Scientist: How does a nanobody grip a site where exposed strand backbone and hydrophobic side chains lie among acidic and polar groups? Covering it displaces water, so buried polar atoms need new partners. The target is a DUF4843 domain-containing protein from Mucilaginibacter.

Target sequence: MKRILTIVCSAVMLLSVSSCTKKYITPNPNFSVFATVQPSDWLLSDDGKSYNASINVADITSDAASYDGVIVAISYADEVYEQIPEVYGGTSFSYTYNSGNGSQPGNLSIYAQSPDGTTPIQPTNAIKVKITLIGTN

Starting nanobody: EVQLVESGGGVVQPGGSLRLSCAASGFTFRDYEMSWVRQAPGKGPEWVSSISSYRGTKLYADSVKGRFTISRDNSKNTLYLQMNSLRPEDTALYYCAKEFISGGQPKYSSQGTLVTVSS

Structure prediction before any mutation:
Amino acid sequence: MKRILTIVCSAVMLLSVSSCTKKYITPNPNFSVFATVQPSDWLLSDDGKSYNASINVADITSDAASYDGVIVAISYADEVYEQIPEVYGGTSFSYTYNSGNGSQPGNLSIYAQSPDGTTPIQPTNAIKVKITLIGTN
Amino acid sequence: EVQLVESGGGVVQPGGSLRLSCAASGFTFRDYEMSWVRQAPGKGPEWVSSISSYRGTKLYADSVKGRFTISRDNSKNTLYLQMNSLRPEDTALYYCAKEFISGGQPKYSSQGTLVTVSS
């Protein structure tokens, strides 16, 4: 009798059904993806009021943009994370995201500016970004 | 130190196939979305394909859909590109990339792997 596979194989021989008792519990849909944003990655916005970093995120699909949560945190060092949007130390960090289409990945844009939204601020250190997708189903 | 080393390029006839590999080190590979980018002679870089870190969501440029397949093996820190039905316009130097930030500066130097499709 091979491990737990015998019970699973019986159900699987009926169209792979019983292999799923443990196996078809959907994995936790919540997960994180990371990006490192260097100072040179920030581009001045067209209105001149922020510096923007635009990160491609393939998992921000049409369904994810419509139904999932997207939580963003930033770290300057040592895996200490600050959740955004926030105002701290004279800088406002905020973000937007949209889904991709079949030809383009989804996008997350992070904005850095003065707290009143009038003056662009370019971060001077690398920022590790943690992007967490929260499933809703 | 982030290192990305591409291999598997070569010369093939139109309609042929190649499989590219990218060995990654210096970062936690499974945490990052990975991409293939190519640069044809005299042209700028062109995004080819991306694969997400967790869900394995795969995206392709229209020019390669149905012909190329991206995959990754997180246990081996390796990214792959299976290229089928190759055409002369696929001739380029191919690079893998850790996360893609639009308009950002290139962050990592790599030699790429050359793919030449000629009759």
């Amino acid at each position: 009798m091979k491990r737990i596979l015998t019970i699973v194989c019986s159900a699987v021989m009926l169209l792979s059904v019983s292999s799923c008792t443990k196996k078809y519990i959907t994995p936790n849909p919540n997960f994180s993806v990371f990006a490192t944003v260097q100072p040179s990655d920030w581009l001045l916005s067209d209105d001149g009021k922020s510096y923007n970093a635009s990160i491609n995120v393939a998992d921000i699909t049409s369904d994810a943009a419509s139904y999932d949560g997207v939580i963003v945190a930033i770290s300057y060092a040592d895996e200490v994370y600050e959740q955004i949007p926030e105002v701290y130390g004279g800088t406002s960090f905020s973000y937007t995201y949209n889904s991709g289409n079949g030809s383009q990945p989804g996008n997350l844009s992070i904005y850095a500016q003065s707290p009143d939204g009038t003056t662009p601020i370019q971060p001077t250190n690398a920022i590790k970004v943690k992007i967490t997708l929260i499933g809703t189903n | 130190e982030v290192q990305l080393v591409e291999s598997g390029g070569g010369v093939v006839q139109p309609g042929g196939s190649l499989r590219l590999s990218c060995a990654a080190s210096g970062f936690t590979f499974r945490d990052y979305e990975m991409s293939w980018v190519r640069q044809a002679p005299g042209k700028g870089p062109e995004w080819v394909s991306s694969i997400s870190s967790y869900r394995g969501t795969k995206l392709y440029a229209d020019s390669v859909k149905g012909r190329f397949t991206i995959s990754r093996d997180n246990s081996k820190n390796t990214l792959y590109l299976q290229m089928n039905s190759l055409r002369p316009e696929d001739t380029a130097l191919y690079y893998c990339a850790k996360e893609f930030i639009s308009g950002g500066q290139p962050k990592y130097s790599s030699q790429g792997t050359l793919v030449t499709v000629s009759s």

Colleague: The structures, and whether each replacement helps, harms or preserves binding, are computed rather than measured. Numbering is sequential along each chain, with no antibody scheme. All three binding loops, CDR1 to CDR3, meet the target. Each candidate is compared with the parent sequence, meaning the best design so far.

Scientist: What does Y32->E + F100->L do in CDR1 and CDR3?

Colleague: The modelled interaction gets weaker. Binder Y32 rests against target F34 and A35, whereas glutamate finds no steady partner. Binder L100 still meets target N56, but the pose shifts. Lost aromatic packing is a plausible cause, though either replacement could contribute.

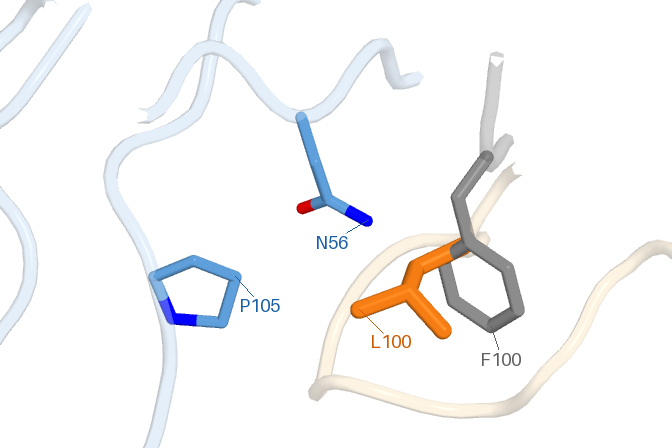
Binder F100->L is shown near target N56 and P105, with the old side chain gray, the new one orange and target residues blue. In every panel, a dashed line is a polar contact in that particular model; the discussion ignores those that don't recur across predictions.

Scientist: How about D31->L + G104->S in the same loops?

Colleague: The modelled interface deteriorates. Leucine keeps binder D31's contact with target F34 but loses the hydrogen bond between their backbones. Binder S104 gains a hydrogen bond to target D41, while binder Q105 loses its own. The losses may outweigh the gain.

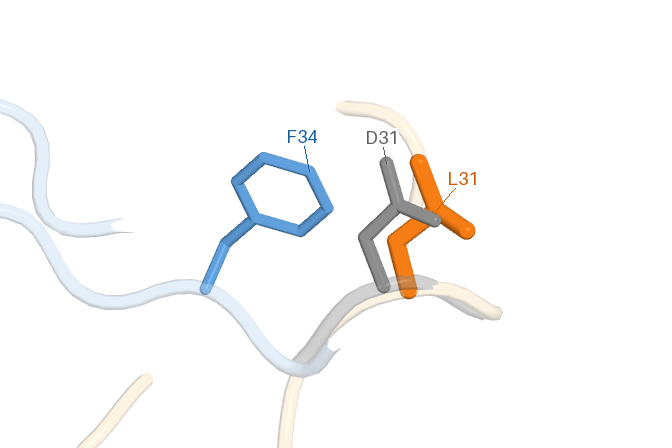
Binder D31->L is shown beside target F34.

Scientist: What follows from adding aromatic rings with E33->W + G103->F?

Colleague: The modelled interaction gets much weaker. Binder E33 originally lies against target V57 and A58, bonding to the latter's backbone, and binder G103 grazes target L43. This candidate cannot be placed reliably, so crowding by the rings is only a guess.

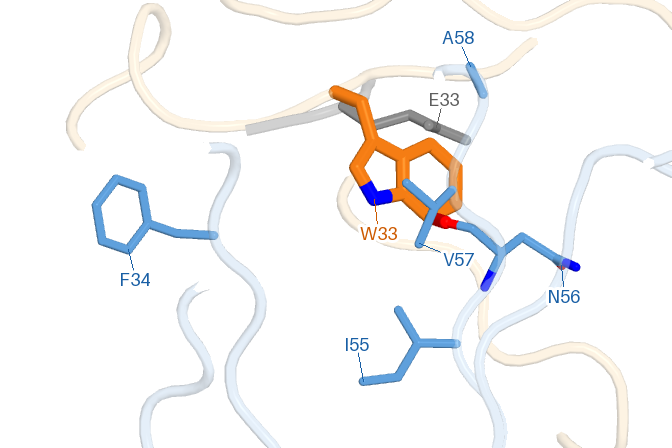
Binder E33->W appears with target F34 and I55 through A58.

Scientist: And R30->S in CDR1?

Colleague: The modelled interaction is essentially unchanged, so the parent sequence stays. Neither side chain holds a steady target contact, although binder Q105 loses its bond to target D41.

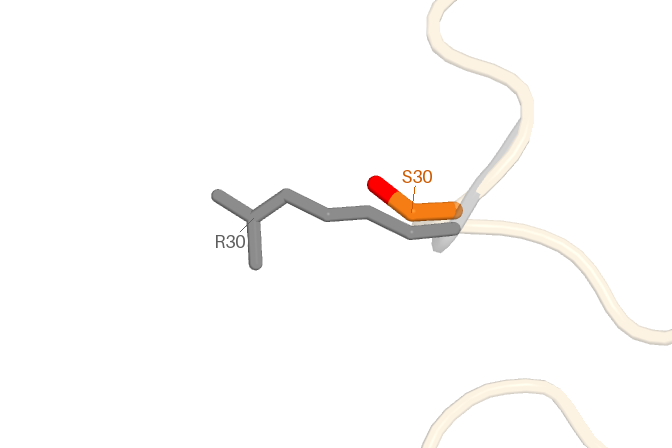
Binder R30->S has no target residue near enough to draw.

Scientist: What if a side chain shrinks, as in E33->S?

Colleague: That weakens the modelled interaction. Serine hydrogen-bonds to target D59 but gives up glutamate's contacts with target V57 and A58, and binder T57 loses its hold on target A58 and D59. Serine is probably too short to stand in.

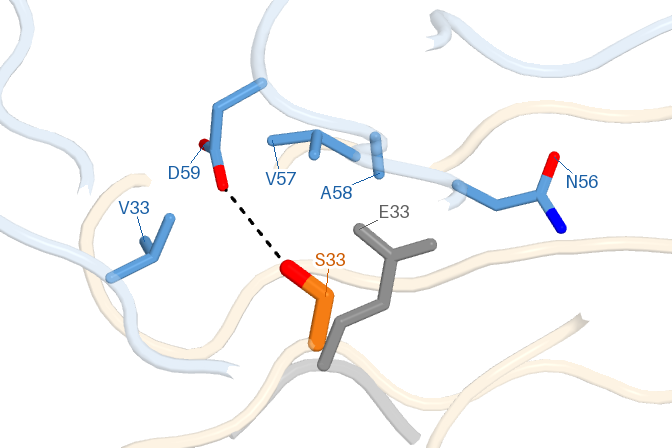
Binder E33->S is drawn with target V33 and N56 through D59.

Scientist: How does E99->M + Q105->T fare in CDR3?

Colleague: The modelled interface deteriorates sharply. Methionine keeps the contact with target A35 and also reaches target I55, while threonine loses binder Q105's backbone bond to target D41. These modest changes do not explain so large a drop.

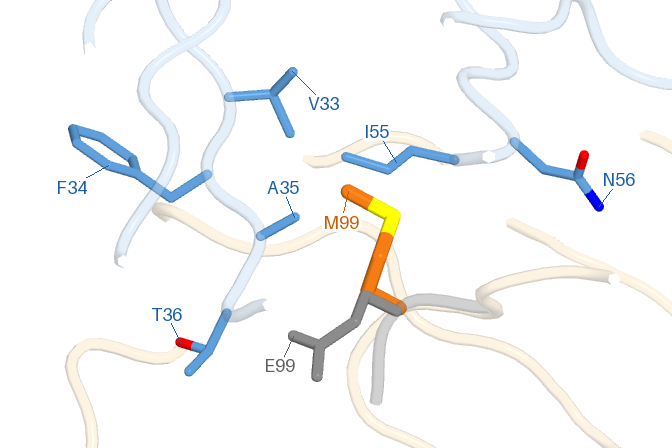
Binder E99->M is shown near target A35, T36 and I55.

Scientist: What happens with S53->G in CDR2?

Colleague: The modelled interface improves, and this candidate becomes the parent sequence. Serine only brushes target S32 and V33, glycine has no steady contact, and binder K107 loses a bond to target T36. The contacts offer no explanation, though glycine may let the loop bend more comfortably.

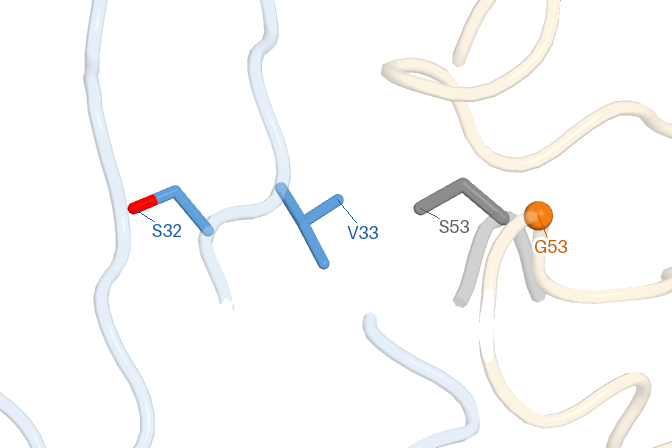
Binder S53->G appears beside target S32 and V33.

Scientist: From there, what about S52->T + I101->Y?

Colleague: The modelled interaction becomes far weaker. In the parent sequence, binder S52 hydrogen-bonds to target D59, and binder I101 nestles against target V37 and D41. No dependable pose emerges afterward. One or both sites may lack room for a larger side chain.

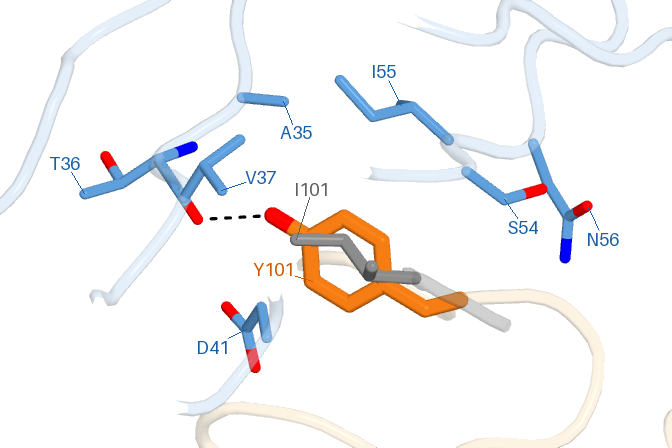
Binder I101->Y is drawn near target V37, D41 and I55.

Scientist: And S102->Y + G104->S in CDR3?

Colleague: The modelled interaction gets stronger, and both replacements carry forward. Binder Y102 retains the backbone pairing with target S54, though serine's bond to target N56 goes. Binder S104 turns glycine's glancing contact with target D41 into packing and a hydrogen bond. A hydroxyl suits that carboxylate, but G104->S also appears in the weaker candidate with D31->L and cannot take sole credit.

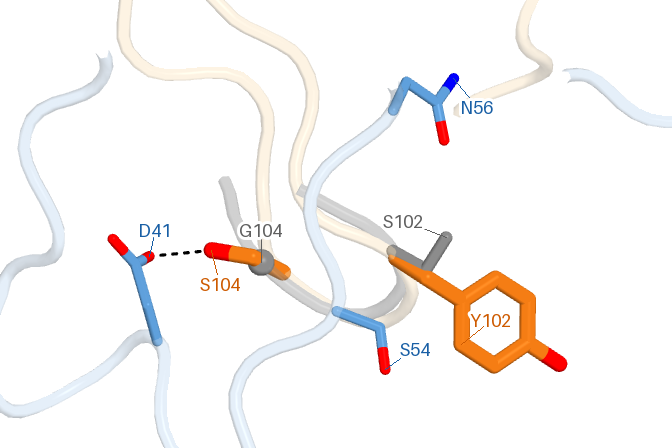
Binder S102->Y + G104->S is shown with target D41, S54 and N56.

Scientist: What comes of L59->D + Y102->I?

Colleague: The modelled interface deteriorates. Binder L59, just past CDR2, covers target A58 and P105, which aspartate hardly reaches. Binder I102 keeps the backbone pairing and adds packing against target S54, P105 and N107, but CDR1 loses contacts. A charge may suit that nonpolar patch poorly, though its effect is not isolated.

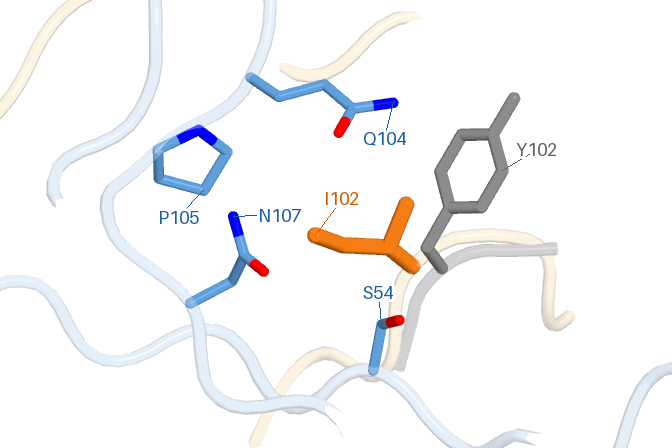
Binder Y102->I appears among target S54, Q104, P105 and N107.

Scientist: How does E33->L + K98->N compare?

Colleague: It gives a much weaker modelled interaction. Leucine cannot reproduce glutamate's hydrogen bond to the backbone of target A58, and binder D31 loses contact with target F34. At the base of CDR3, asparagine loses binder K98's faint contact with target T36. Either replacement could contribute.

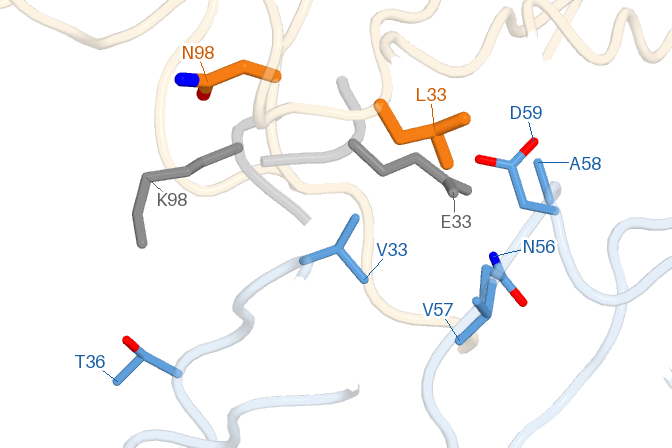
Binder E33->L + K98->N is drawn near target T36 and N56 through D59.

Scientist: What about R30->S + Q105->P?

Colleague: The modelled interface improves, and both join the parent sequence. Neither position has a steady target contact before or after. Elsewhere, binder E33 and S50 gain hydrogen bonds to target N56, while binder L59 leaves target P105. Since R30->S alone makes little difference in the starting design, proline may be shaping CDR3, but that is an inference.

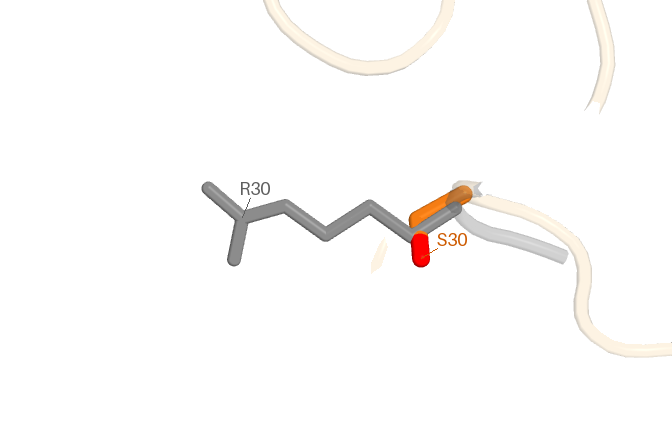
Binder R30->S is shown with no target residue close enough to include.

Scientist: What does S52->L + T57->A do in CDR2?

Colleague: The modelled interaction weakens greatly. Binder S52 and T57 both hydrogen-bond to target D59, and the replacements remove their hydroxyls. That could leave the carboxylate poorly satisfied, although the new pose is too uncertain to tell.

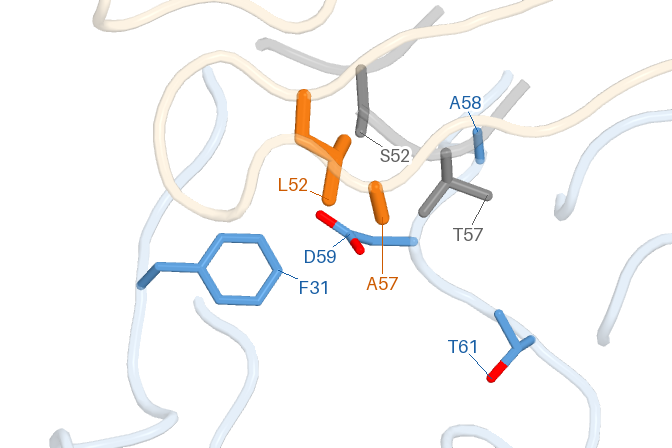
Binder S52->L + T57->A appears with target F31, A58, D59 and T61.

Scientist: And exchanging an acid for its amide, E33->Q?

Colleague: The modelled interface deteriorates markedly. Glutamine still touches target V57 and A58 and hydrogen-bonds to target N56 and A58, so the local contacts do not explain it. Farther away, some contacts form and others vanish, including binder Y108's bond to target Q38. The carboxylate itself may matter.

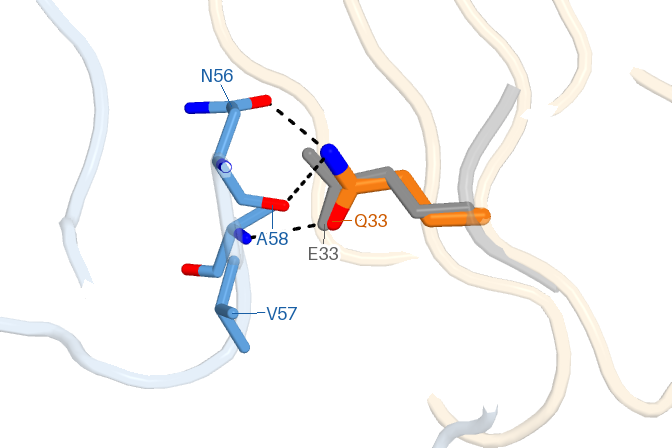
Binder E33->Q is shown beside target N56, V57 and A58.

Scientist: What is the effect of D31->M?

Colleague: The modelled interaction gets weaker. Methionine preserves both the packing and the backbone pairing with target F34, but binder D62, E99 and Y108 lose hydrogen bonds to target S103, T36 and Q38, respectively. The cost therefore seems indirect.

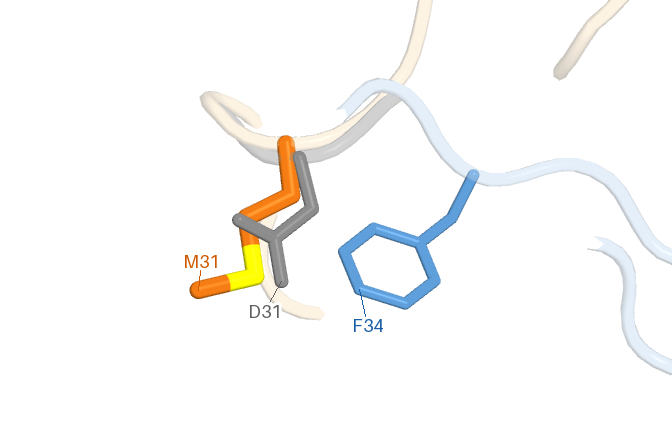
Binder D31->M is drawn next to target F34.

Scientist: How does K98->H + Y102->G turn out?

Colleague: The modelled interface deteriorates severely. In the parent sequence, binder K98 skims target T36 and binder Y102 pairs with the backbone of target S54. Glycine might loosen that pairing, but without a trustworthy pose or separate replacements, the cause stays open.

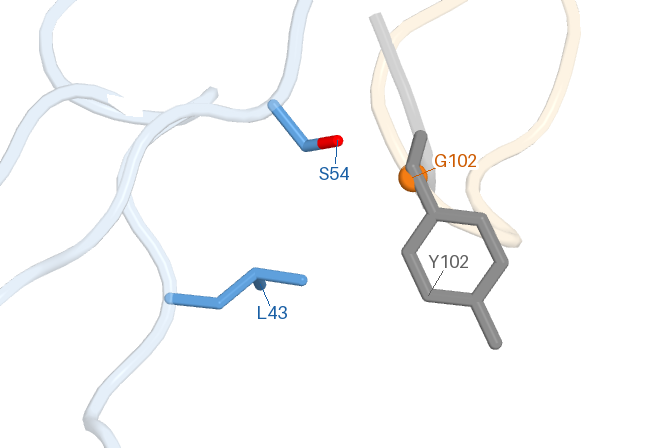
Binder Y102->G appears near target L43 and S54.

Scientist: What about Y32->L?

Colleague: A far weaker modelled interaction results. Tyrosine lies against target F34 and A35, while leucine scarcely reaches F34, and neighboring binder D31 loses its backbone pairing. That pairing also vanishes in the candidate containing Y32->E, suggesting that the ring helps seat CDR1.

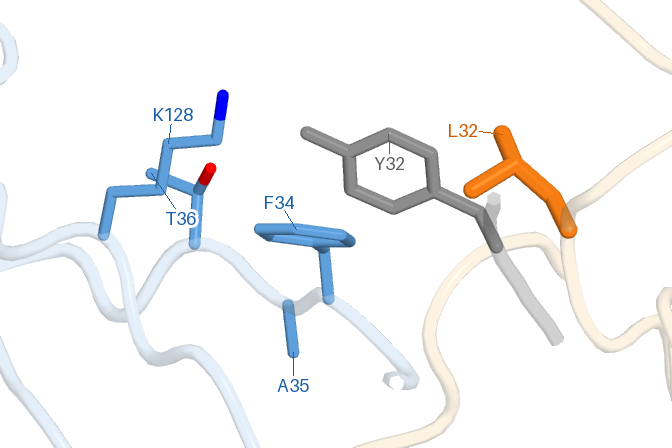
Binder Y32->L is shown with target F34, A35, T36 and K128.

Scientist: And E33->L by itself?

Colleague: The modelled interaction gets much weaker. Leucine still touches target V57 but loses glutamate's hydrogen bonds to target N56 and A58. This replacement is thus damaging without K98->N, probably because hydrophobic contact cannot substitute for the carboxylate's interactions.

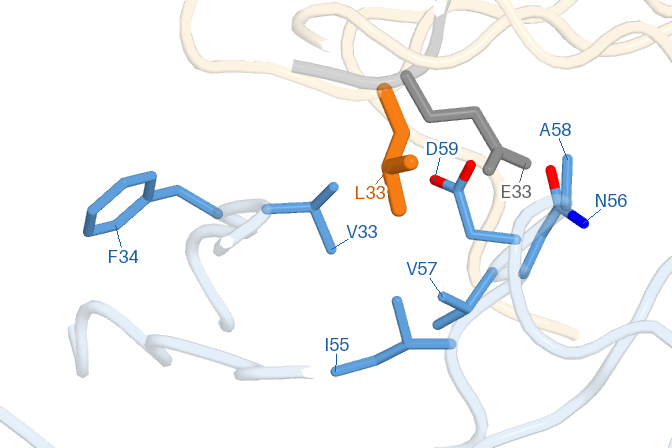
Binder E33->L is drawn near target V33, F34 and I55 through D59.

Scientist: Which design comes out best overall?

Colleague: The one carrying R30->S + S53->G + S102->Y + G104->S + Q105->P. Its modelled interaction is far stronger than the starting design's, and its interface is predicted with confidence.

Final nanobody: EVQLVESGGGVVQPGGSLRLSCAASGFTFSDYEMSWVRQAPGKGPEWVSSISGYRGTKLYADSVKGRFTISRDNSKNTLYLQMNSLRPEDTALYYCAKEFIYGSPPKYSSQGTLVTVSS

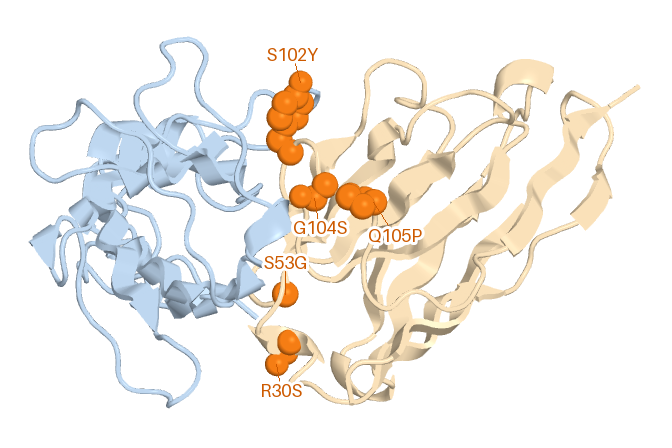
The whole final complex shows the target in pale blue and the binder in pale orange, with side chains that differ from the start as orange spheres.

Scientist: So what does this target want from a binder?

Colleague: The predictions favor backbone pairing supported by well-placed side chains. Binder D31, F100 and Y102 pair with target F34, N56 and S54, respectively. The clearest binder preferences, from single replacements, are aspartate at 31, tyrosine at 32 against target F34 and A35, glutamate at 33 beside target N56 through A58, and glycine at 53.

Paired replacements more tentatively favor small hydroxyl side chains at binder 52 and 57 for target D59, and at binder 104 for target D41. They also support keeping binder L59 and I101 for nonpolar packing, along with binder E99 and P105 in CDR3. The predictions argue against removing the ring at binder 32, stripping the hydroxyls around target D59, or replacing binder E33, even with the similarly shaped glutamine.